The starting design is a helical minibinder of 71 residues that lies across helices and strands of its target, an antibiotic biosynthesis monooxygenase from Streptomyces.

Target sequence: MIIVHGTTHVAPESRDAFLEEAKGTIALSLAEAGCMAYTCSEDITRPGTFHWIEEWADLETFNAHADAAHHLDFIRALADSTRIIRSAPPSGTYFDAEPLDAQRRAAMGFSISSAPGHIPS

Starting binder: MTEKQKKILEKYKGKLKKYLKRFRENANDVDKQAEIVKEMRKEFGKYFYFLVFAAAEDDEDGQQMLAYIIL

Computed backbone of the complex, before any changes:
Amino acid sequence: MIIVHGTTHVAPESRDAFLEEAKGTIALSLAEAGCMAYTCSEDITRPGTFHWIEEWADLETFNAHADAAHHLDFIRALADSTRIIRSAPPSGTYFDAEPLDAQRRAAMGFSISSAPGHIPS
Amino acid sequence: MTEKQKKILEKYKGKLKKYLKRFRENANDVDKQAEIVKEMRKEFGKYFYFLVFAAAEDDEDGQQMLAYIIL
Repeated sequence: MIIVHGTTHVAPESRDAFLEEAKGTIALSLAEAGCMAYTCSEDITRPGTFHWIEEWADLETFNAHADAAHHLDFIRALADSTRIIRSAPPSGTYFDAEPLDAQRRAAMGFSISSAPGHIPS
Repeated sequence: MTEKQKKILEKYKGKLKKYLKRFRENANDVDKQAEIVKEMRKEFGKYFYFLVFAAAEDDEDGQQMLAYIIL
């Protein structure tokens, strides 16, 4: 599983146009094969800074996303020095990760419980 | 970074640097940048993402390419 954390910085005058473009690309990205999560959230302590969290099933689906027409259109909007972005280029981090499996959780003494305060023996 | 990862980076760093330079030189042409990325995927195969993220840690050209691929 591929987990991506990205950051975009948007000038105040570009905020509304960015939000419109972002909503469009989010909806289309979520419809792609292998997209497990695709979110954009504004940092409440840094207005105009947006954090992106993405989860892709594998590298093949993530590569297909990078080539998608809607993705290129969004990148074109970000790369244009016009109204959508007037700050530093996006930055980010990418992980090849898996959730902790049941065997590893059991070896750590962790158990799944629906009740708070359950203590496994 | 593992010893295997260091060897892969050393093996490909020359080609990586050339691709990143071409990517920067085409900053105003997203379609050309997309072509360059497709060429890189063919050339680097399974090492593509490792190489781009490694470059992005302290190289502005790598950071620009990372921005292209992560959103």

The binder's second helix meets the helical surface around target Asp67, Leu72 and Arg76, while its third lies by target Phe62 and Tyr94. The fourth leads into a short tail that reaches target Val4, Thr8 and Trp52. All structures and effects here come from computer predictions, and none is measured. Each trial makes replacements in the baseline, the best binder so far.

What happens when Ala67 goes to Gln and Ile70 to Gln? Ala67 rests on target Pro90, and Ile70 on target Val4 and Gly92. The variant is predicted to bind more weakly and cannot be placed reliably on the target. Polar amides may suit these nonpolar contacts poorly.

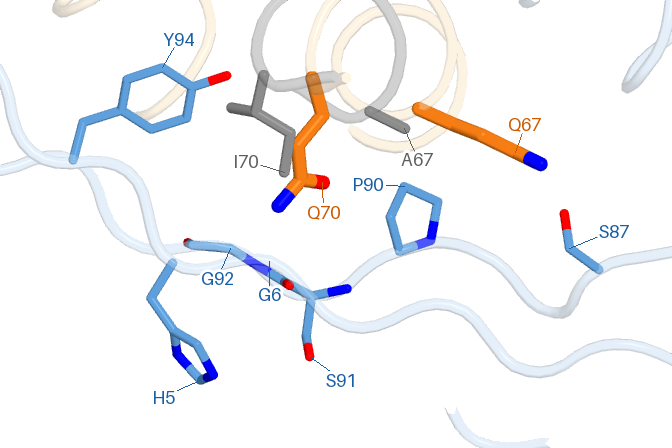
Ile70 to Gln and Ala67 to Gln, with old side chains gray, new ones orange, and target residues including Pro90 and Gly92 blue. Throughout, dashed lines are the polar contacts of just the one model drawn; the discussion ignores those that don't recur across predictions.

How does the binder fare with Asp31 to Arg and Ile70 to Val? Asp31, in the second helix, forms a salt bridge with target Arg76, while Ile70 touches target Val4 and Gly92. It is predicted to bind worse, with an uncertain position. Arg could repel target Arg76, and the shorter Val may pack less fully.

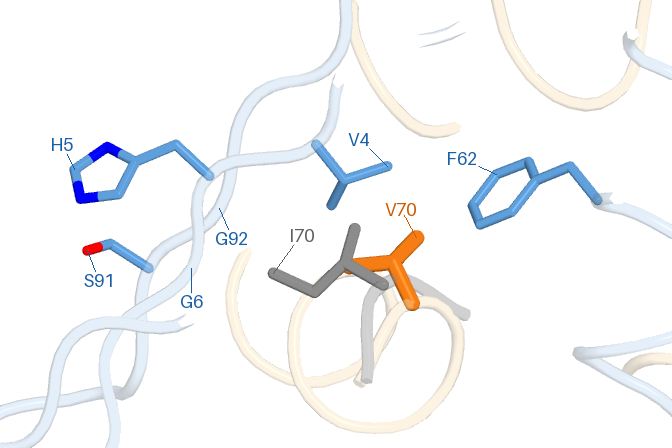
Ile70 to Val, near target Val4, Phe62 and Gly92.

What follows from Asp31 to His with Phe53 to Met? Asp31 pairs with target Arg76, and Phe53, in the third helix, lies against target Thr93 and Tyr94. This version is predicted to bind more weakly. Its contacts are unresolved, but a mostly neutral His would probably give up the salt bridge.

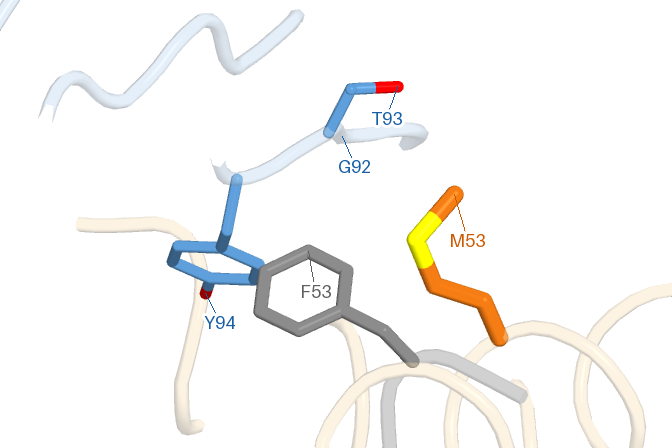
Phe53 to Met, beside target Gly92, Thr93 and Tyr94.

What do Ala34 to Pro and Phe53 to Glu do? Ala34 touches target Leu72, and Phe53 covers target Thr93 and Tyr94. The result is predicted to bind worse, and no dependable arrangement emerges. Pro lacks a backbone hydrogen bond donor and may distort the second helix, while a charge at position 53 could be costly to bury.

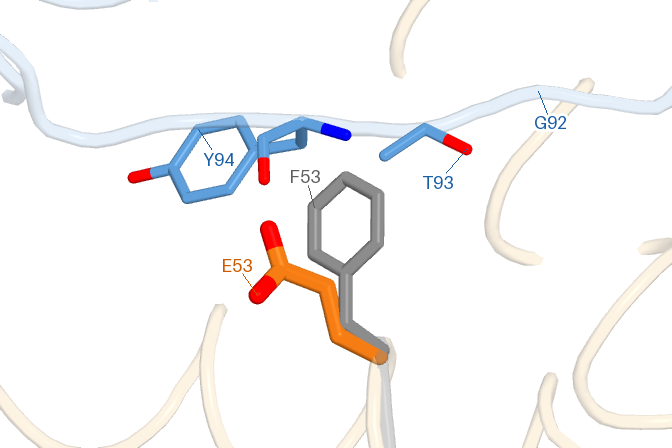
Phe53 to Glu, laid onto the baseline's pose beside target Thr93 and Tyr94.

What if Asp31 to Gln accompanies Phe53 to Met? The acid faces target Arg76, and the ring meets target Thr93 and Tyr94. The binder is predicted to bind more weakly, with its placement in doubt. Gln can form hydrogen bonds but offers no negative charge, a plausible cost that cannot be separated from the effect of Met.

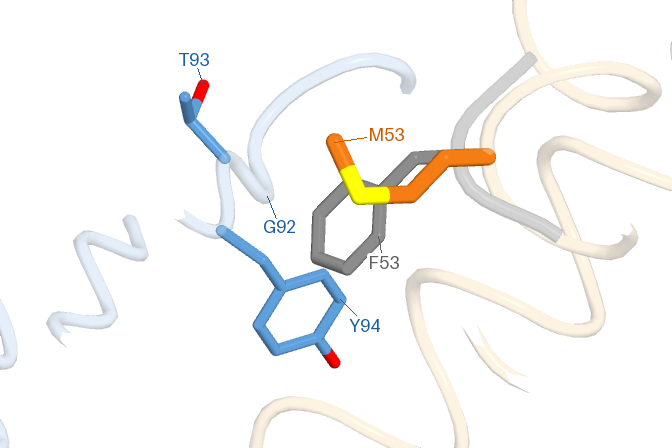
Phe53 to Met, along the target strand from Gly92 to Tyr94.

How do Phe53 to Tyr and Ile70 to Arg compare with the baseline? Both old residues lie on target strands, Phe53 at Thr93 and Tyr94, and Ile70 at Val4 and Gly92. The variant is predicted to bind worse and finds no clear seat. A long, charged Arg may fit badly where a compact hydrocarbon sits.

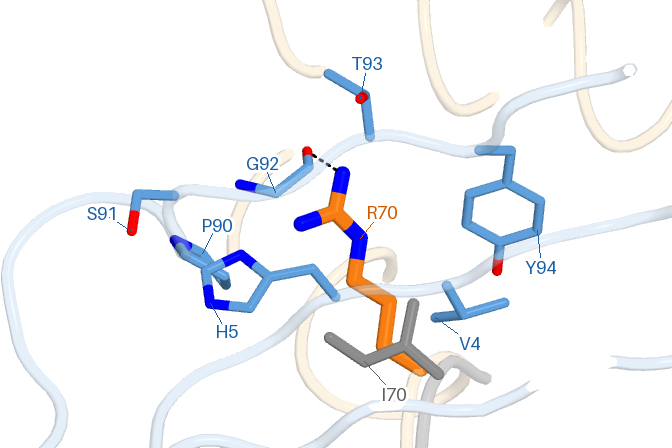
Ile70 to Arg, near target Val4, Gly92 and Tyr94.

What comes of Asp31 to Glu and Phe53 to Tyr? Asp31 bridges to target Arg76, and Phe53 leans on target Thr93 and Tyr94. Although charge and ring are both preserved, the design is predicted to bind more weakly. Without a trustworthy structure, it is unclear whether the longer acid or the added hydroxyl matters.

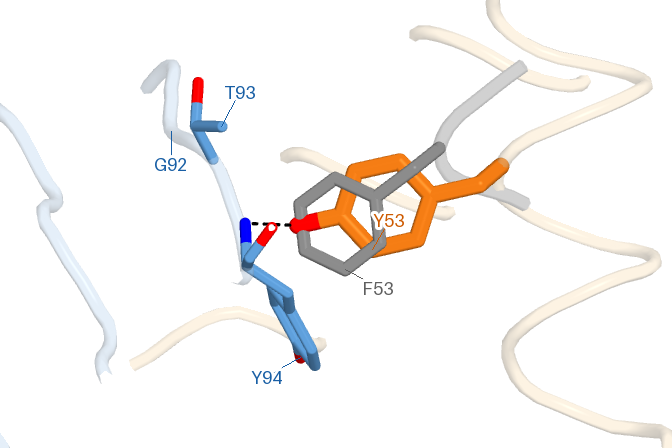
Phe53 to Tyr, beside target Gly92, Thr93 and Tyr94.

What is the effect of Arg41 to Lys and Leu71 to Met? Arg41, in the second helix, touches target Asn63 and forms a salt bridge with Asp67. The binder's terminal Leu71 nestles among target Thr8, Trp52, Phe74 and Pro90, with backbone hydrogen bonds to Tyr38 and His65. This variant is predicted to bind worse, and its contacts are uncertain. Shape may matter here, since Lys lacks the broad charged head of Arg and Met lacks the branch of Leu.

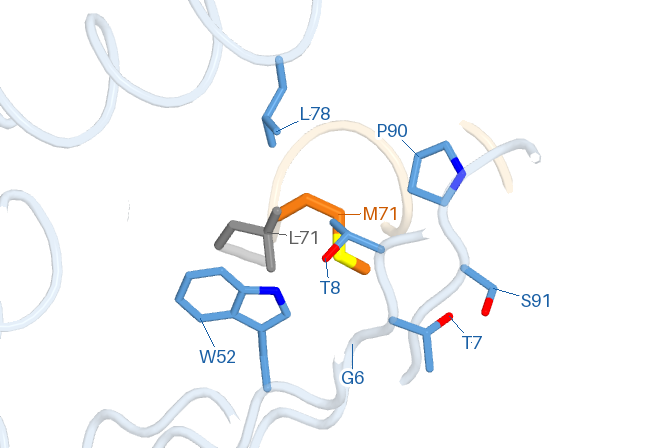
Leu71 to Met, among target Thr8, Trp52 and Pro90.

Where do Gln64 to Tyr and Leu71 to Gln lead? Gln64, in the fourth helix, has no lasting target contact, whereas Leu71 occupies the pocket by target Trp52 and Phe74. The binder is predicted to bind more weakly, without a settled orientation. A polar amide is probably a poor partner for those aromatic walls.

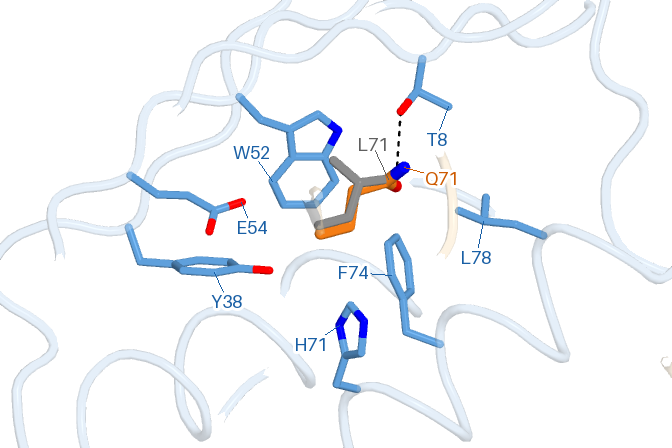
Leu71 to Gln, among target Tyr38, Trp52 and Phe74.

How does the second helix respond to Val30 to Gln and Arg41 to Leu? Val30 contacts target Leu72, Ile75 and Arg76, and Arg41 meets target Asn63 and Asp67. The design is predicted to bind worse. No reliable complex emerges, but Leu cannot form the salt bridge, and Gln may suit the largely nonpolar patch less well than Val.

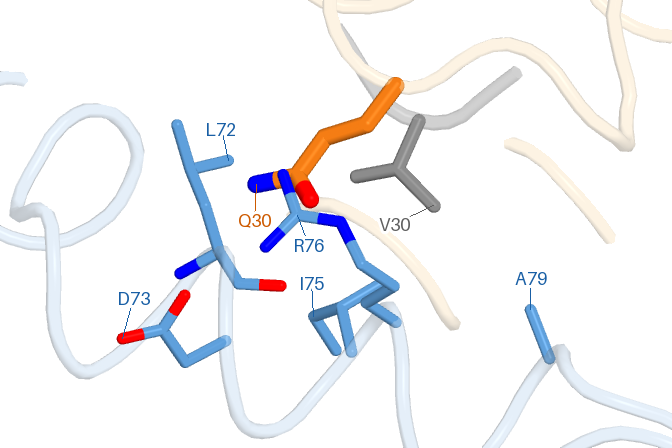
Val30 to Gln, laid onto the baseline's pose near target Leu72, Ile75 and Arg76.

What about Arg41 to Val with Ile70 to Leu? Arg41 pairs with target Asp67, and Ile70 sits against target Val4 and Gly92. This combination is predicted to bind more weakly, and its docking is ambiguous. Removing the positive charge is one likely cost, and moving the branch at position 70 could be another.

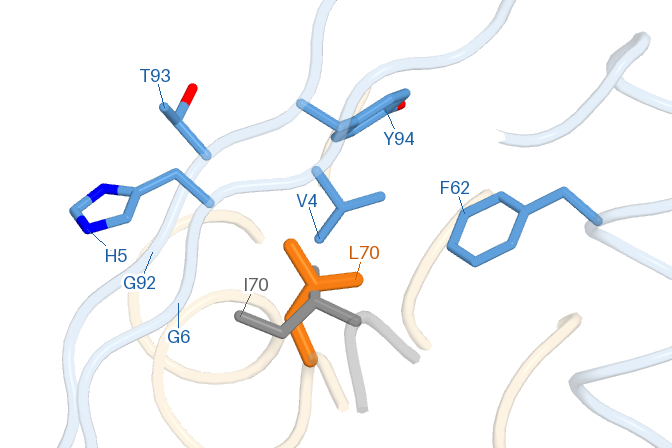
Ile70 to Leu, near target Val4, Phe62 and Gly92.

What results from Tyr49 to Asp and Leu71 to Gly? Tyr49, in the third helix, lies against target Leu59, Phe62, Asn63 and Tyr94 and hydrogen bonds to Asn63. Leu71 reaches target Trp52 and Phe74. The variant is predicted to bind worse, so the starting design remains the baseline. The new contacts cannot be read with confidence, but both replacements presumably strip away packing surface.

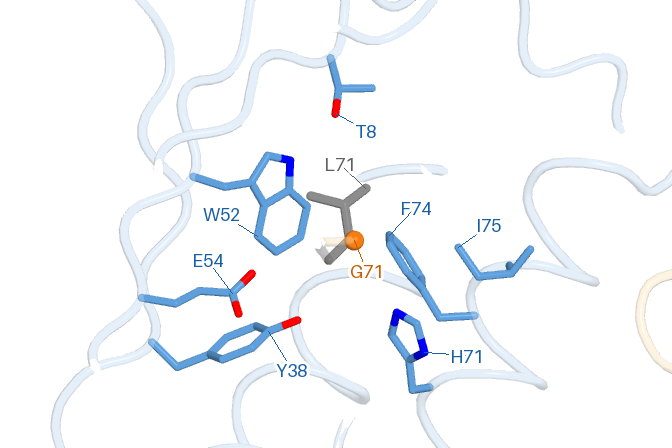
Leu71 to Gly, among target Thr8, Trp52 and Phe74.

What happens with Gln5 to Glu and Leu71 to Phe? Gln5, in the first helix, makes no consistent target contact, while Leu71 touches target Thr8, Trp52, Phe74 and Pro90. The binder is predicted to bind more tightly, and both replacements enter the baseline.

Phe71 keeps the packing with target Thr8, Trp52 and Phe74 and the backbone bonds to Tyr38 and His65, while trading Pro90 for Ile75 and Leu78. Binder Phe50 also gains a backbone hydrogen bond to target Tyr94. The larger ring plausibly fills the aromatic pocket better, although Glu5, still off the interface, may contribute indirectly.

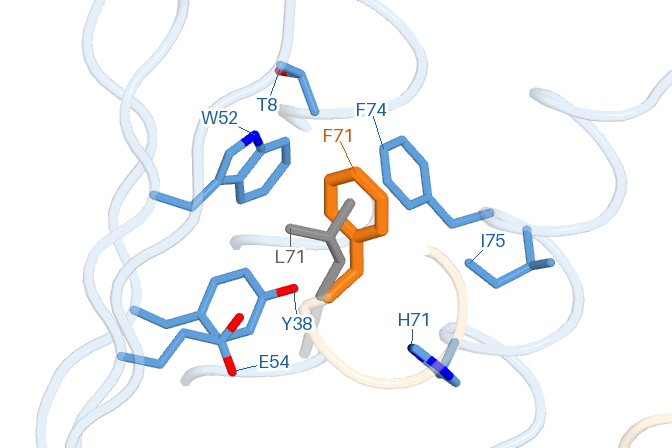
Leu71 to Phe, among target Thr8, Trp52, Phe74 and Ile75.

How does the design fare with Phe53 to Gln and Ala54 to Val? In this baseline Phe53 rests on target Gly92, Thr93 and Tyr94, and its neighbour Ala54 has no regular partner on the target. It is predicted to bind better, and both replacements are carried forward.

Gln53 still lies against target Tyr94 and now hydrogen bonds to its backbone and to Thr93, while Val54 makes no lasting contact. The backbone bond to target Tyr94 passes from binder Phe50 to Tyr49. Binder Leu66 exchanges target Ser91 for Tyr94, and binder Ile70 regains contact with target Val4. A neutral amide may satisfy polar groups on this strand that a phenyl ring cannot, though the share due to Val54 is unknown.

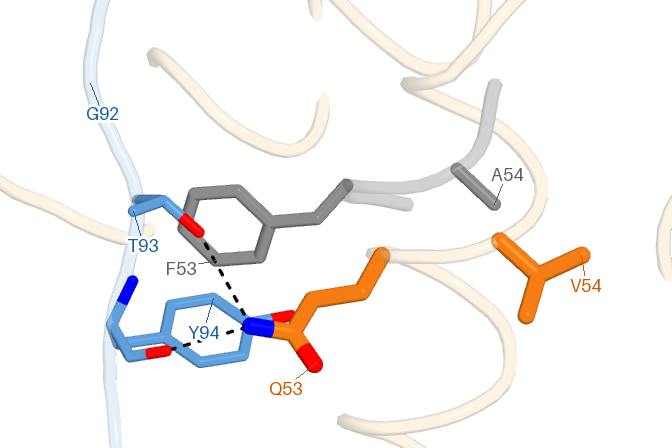
Phe53 to Gln and Ala54 to Val, beside target Gly92, Thr93 and Tyr94.

What do Asn28 to His and Tyr49 to Phe do? Asn28 lies in a loop without persistent target contact. Tyr49 fits against target Leu59, Phe62, Asn63 and Tyr94, with a hydrogen bond to Asn63 and a backbone one to Tyr94. The variant is predicted to bind far more weakly and is dropped. Phe49 touches the same residues but loses those bonds, and His28 stays out of contact. The Tyr hydroxyl therefore seems important, though its removal is not tested alone.

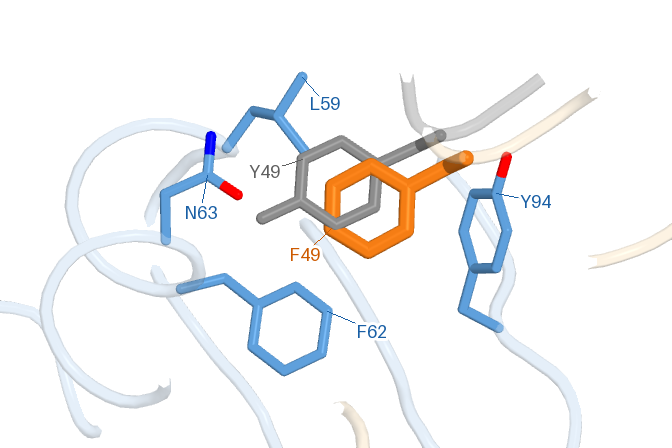
Tyr49 to Phe, against target Leu59, Phe62, Asn63 and Tyr94.

What if Tyr49 goes to Ser and Leu66 to Ser? Tyr49 packs and hydrogen bonds around target Asn63, and Leu66, in the fourth helix, touches target Tyr94. This design is predicted to bind far worse, with no credible placement. Ser has a hydroxyl but probably lacks the reach of Tyr, and both sites lose nonpolar bulk.

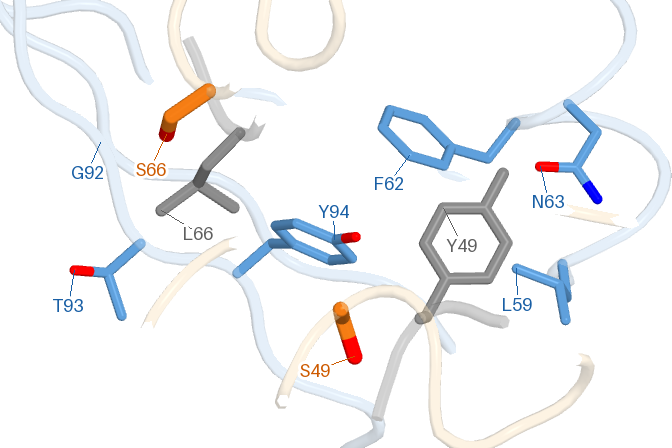
Tyr49 to Ser and Leu66 to Ser, near target Phe62, Asn63 and Tyr94.

What follows from Val30 to Ile and Phe71 to Leu? Val30 meets target Leu72, Ile75 and Arg76. Phe71 now contacts target Gly6, Thr8, Trp52, Phe74 and Pro90, with backbone bonds to Tyr38, His65 and His71. The result is predicted to bind more weakly, leaving the baseline unchanged.

Ile30 retains only target Arg76, Leu71 loses target Gly6 and His71, and binder Ile69 parts from target Phe62. This fits a preference for Phe in the pocket, although the bulkier Ile30 may also sit less well.

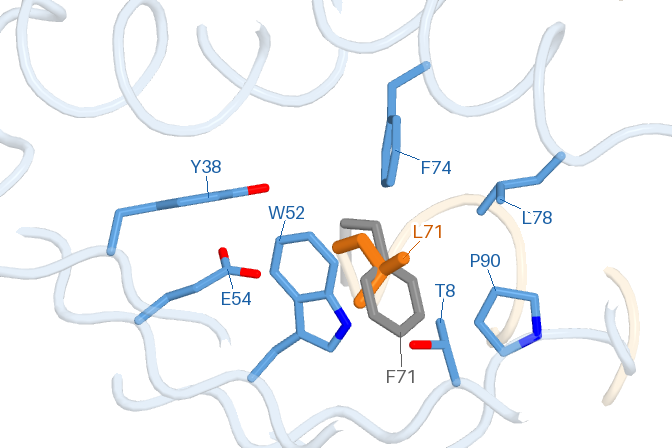
Phe71 to Leu, among target Thr8, Trp52, Phe74 and Pro90.

What comes of Lys13 to Arg and Gln64 to Ala? These residues, in the first and fourth helices, have no stable contact with the target. The binder is predicted to bind more tightly, and the pair joins the baseline. Neither new residue engages the target, but binder Ile70 gains contact with target Ser91 and Thr93. Ala favors helices and might steady the approach to the tail, yet the contacts offer no direct explanation.

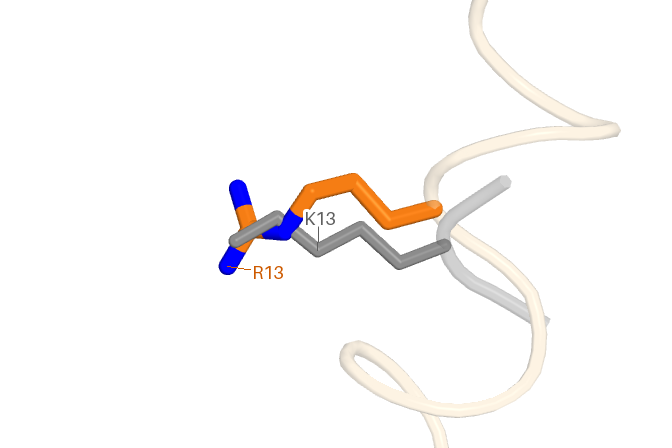
Lys13 to Arg, with no target residue close enough to be drawn.

What is the effect of Lys18 to Glu and Tyr68 to Thr? Lys18, in the first helix, has no regular target contact. Tyr68, in the fourth, rests on target Leu72 and Ile75 and makes a backbone hydrogen bond to His71. The variant is predicted to bind worse and is set aside.

Thr68 keeps target His71 and Ile75 but loses Leu72, as does binder Val30, and Glu18 stays off the interface. Binder Ile69 and Ile70 lose target Phe62 and Ser91, respectively. The lost packing probably outweighs a new backbone bond from binder Phe71 to target Glu54.

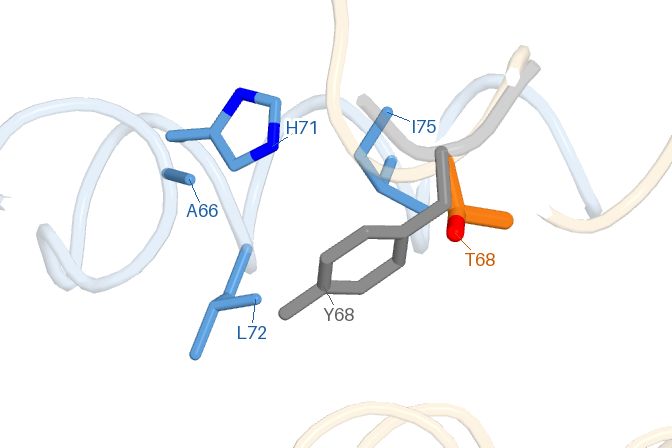
Tyr68 to Thr, near target His71, Leu72 and Ile75.

The best design overall carries Gln5 to Glu, Lys13 to Arg, Phe53 to Gln, Ala54 to Val, Gln64 to Ala and Leu71 to Phe. It is predicted to bind far better than the start, and its interface is modelled with confidence.

Final binder: MTEKEKKILEKYRGKLKKYLKRFRENANDVDKQAEIVKEMRKEFGKYFYFLVQVAAEDDEDGQAMLAYIIF

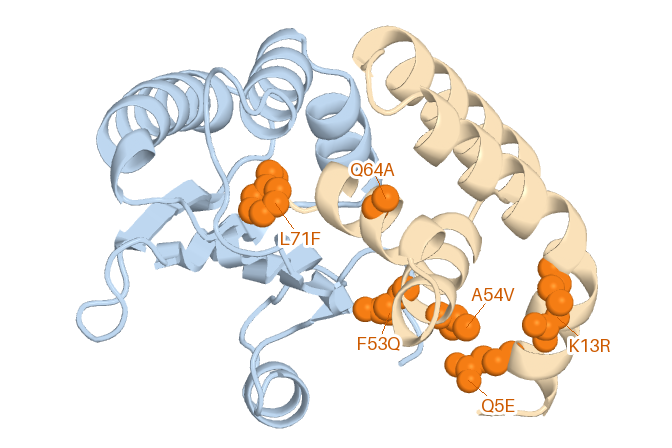
The whole final complex, with the target pale blue, the binder pale orange, and side chains that differ from the start as orange spheres.

Against this target, the predictions favor an aromatic Phe at binder position 71, in the pocket by target Trp52 and Phe74. They favor Tyr at 49, offering a ring for packing and a hydroxyl for target Asn63, and Gln at 53, alongside Val54, to hydrogen bond with the target strand at Thr93 and Tyr94. They also favor keeping binder Val30 and Tyr68 on target Leu72 and Ile75, binder Ile70 on the target strands, and the salt bridges from binder Asp31 and Arg41 to target Arg76 and Asp67.

Because the replacements come in pairs, each preference is an inference. With that caution, the predictions argue against small or polar side chains in the tail, shrinking Tyr49 or Tyr68, and Pro in the second helix. Even close substitutes at positions 30, 31, 41, 49 and 70 appear only in designs predicted to bind worse.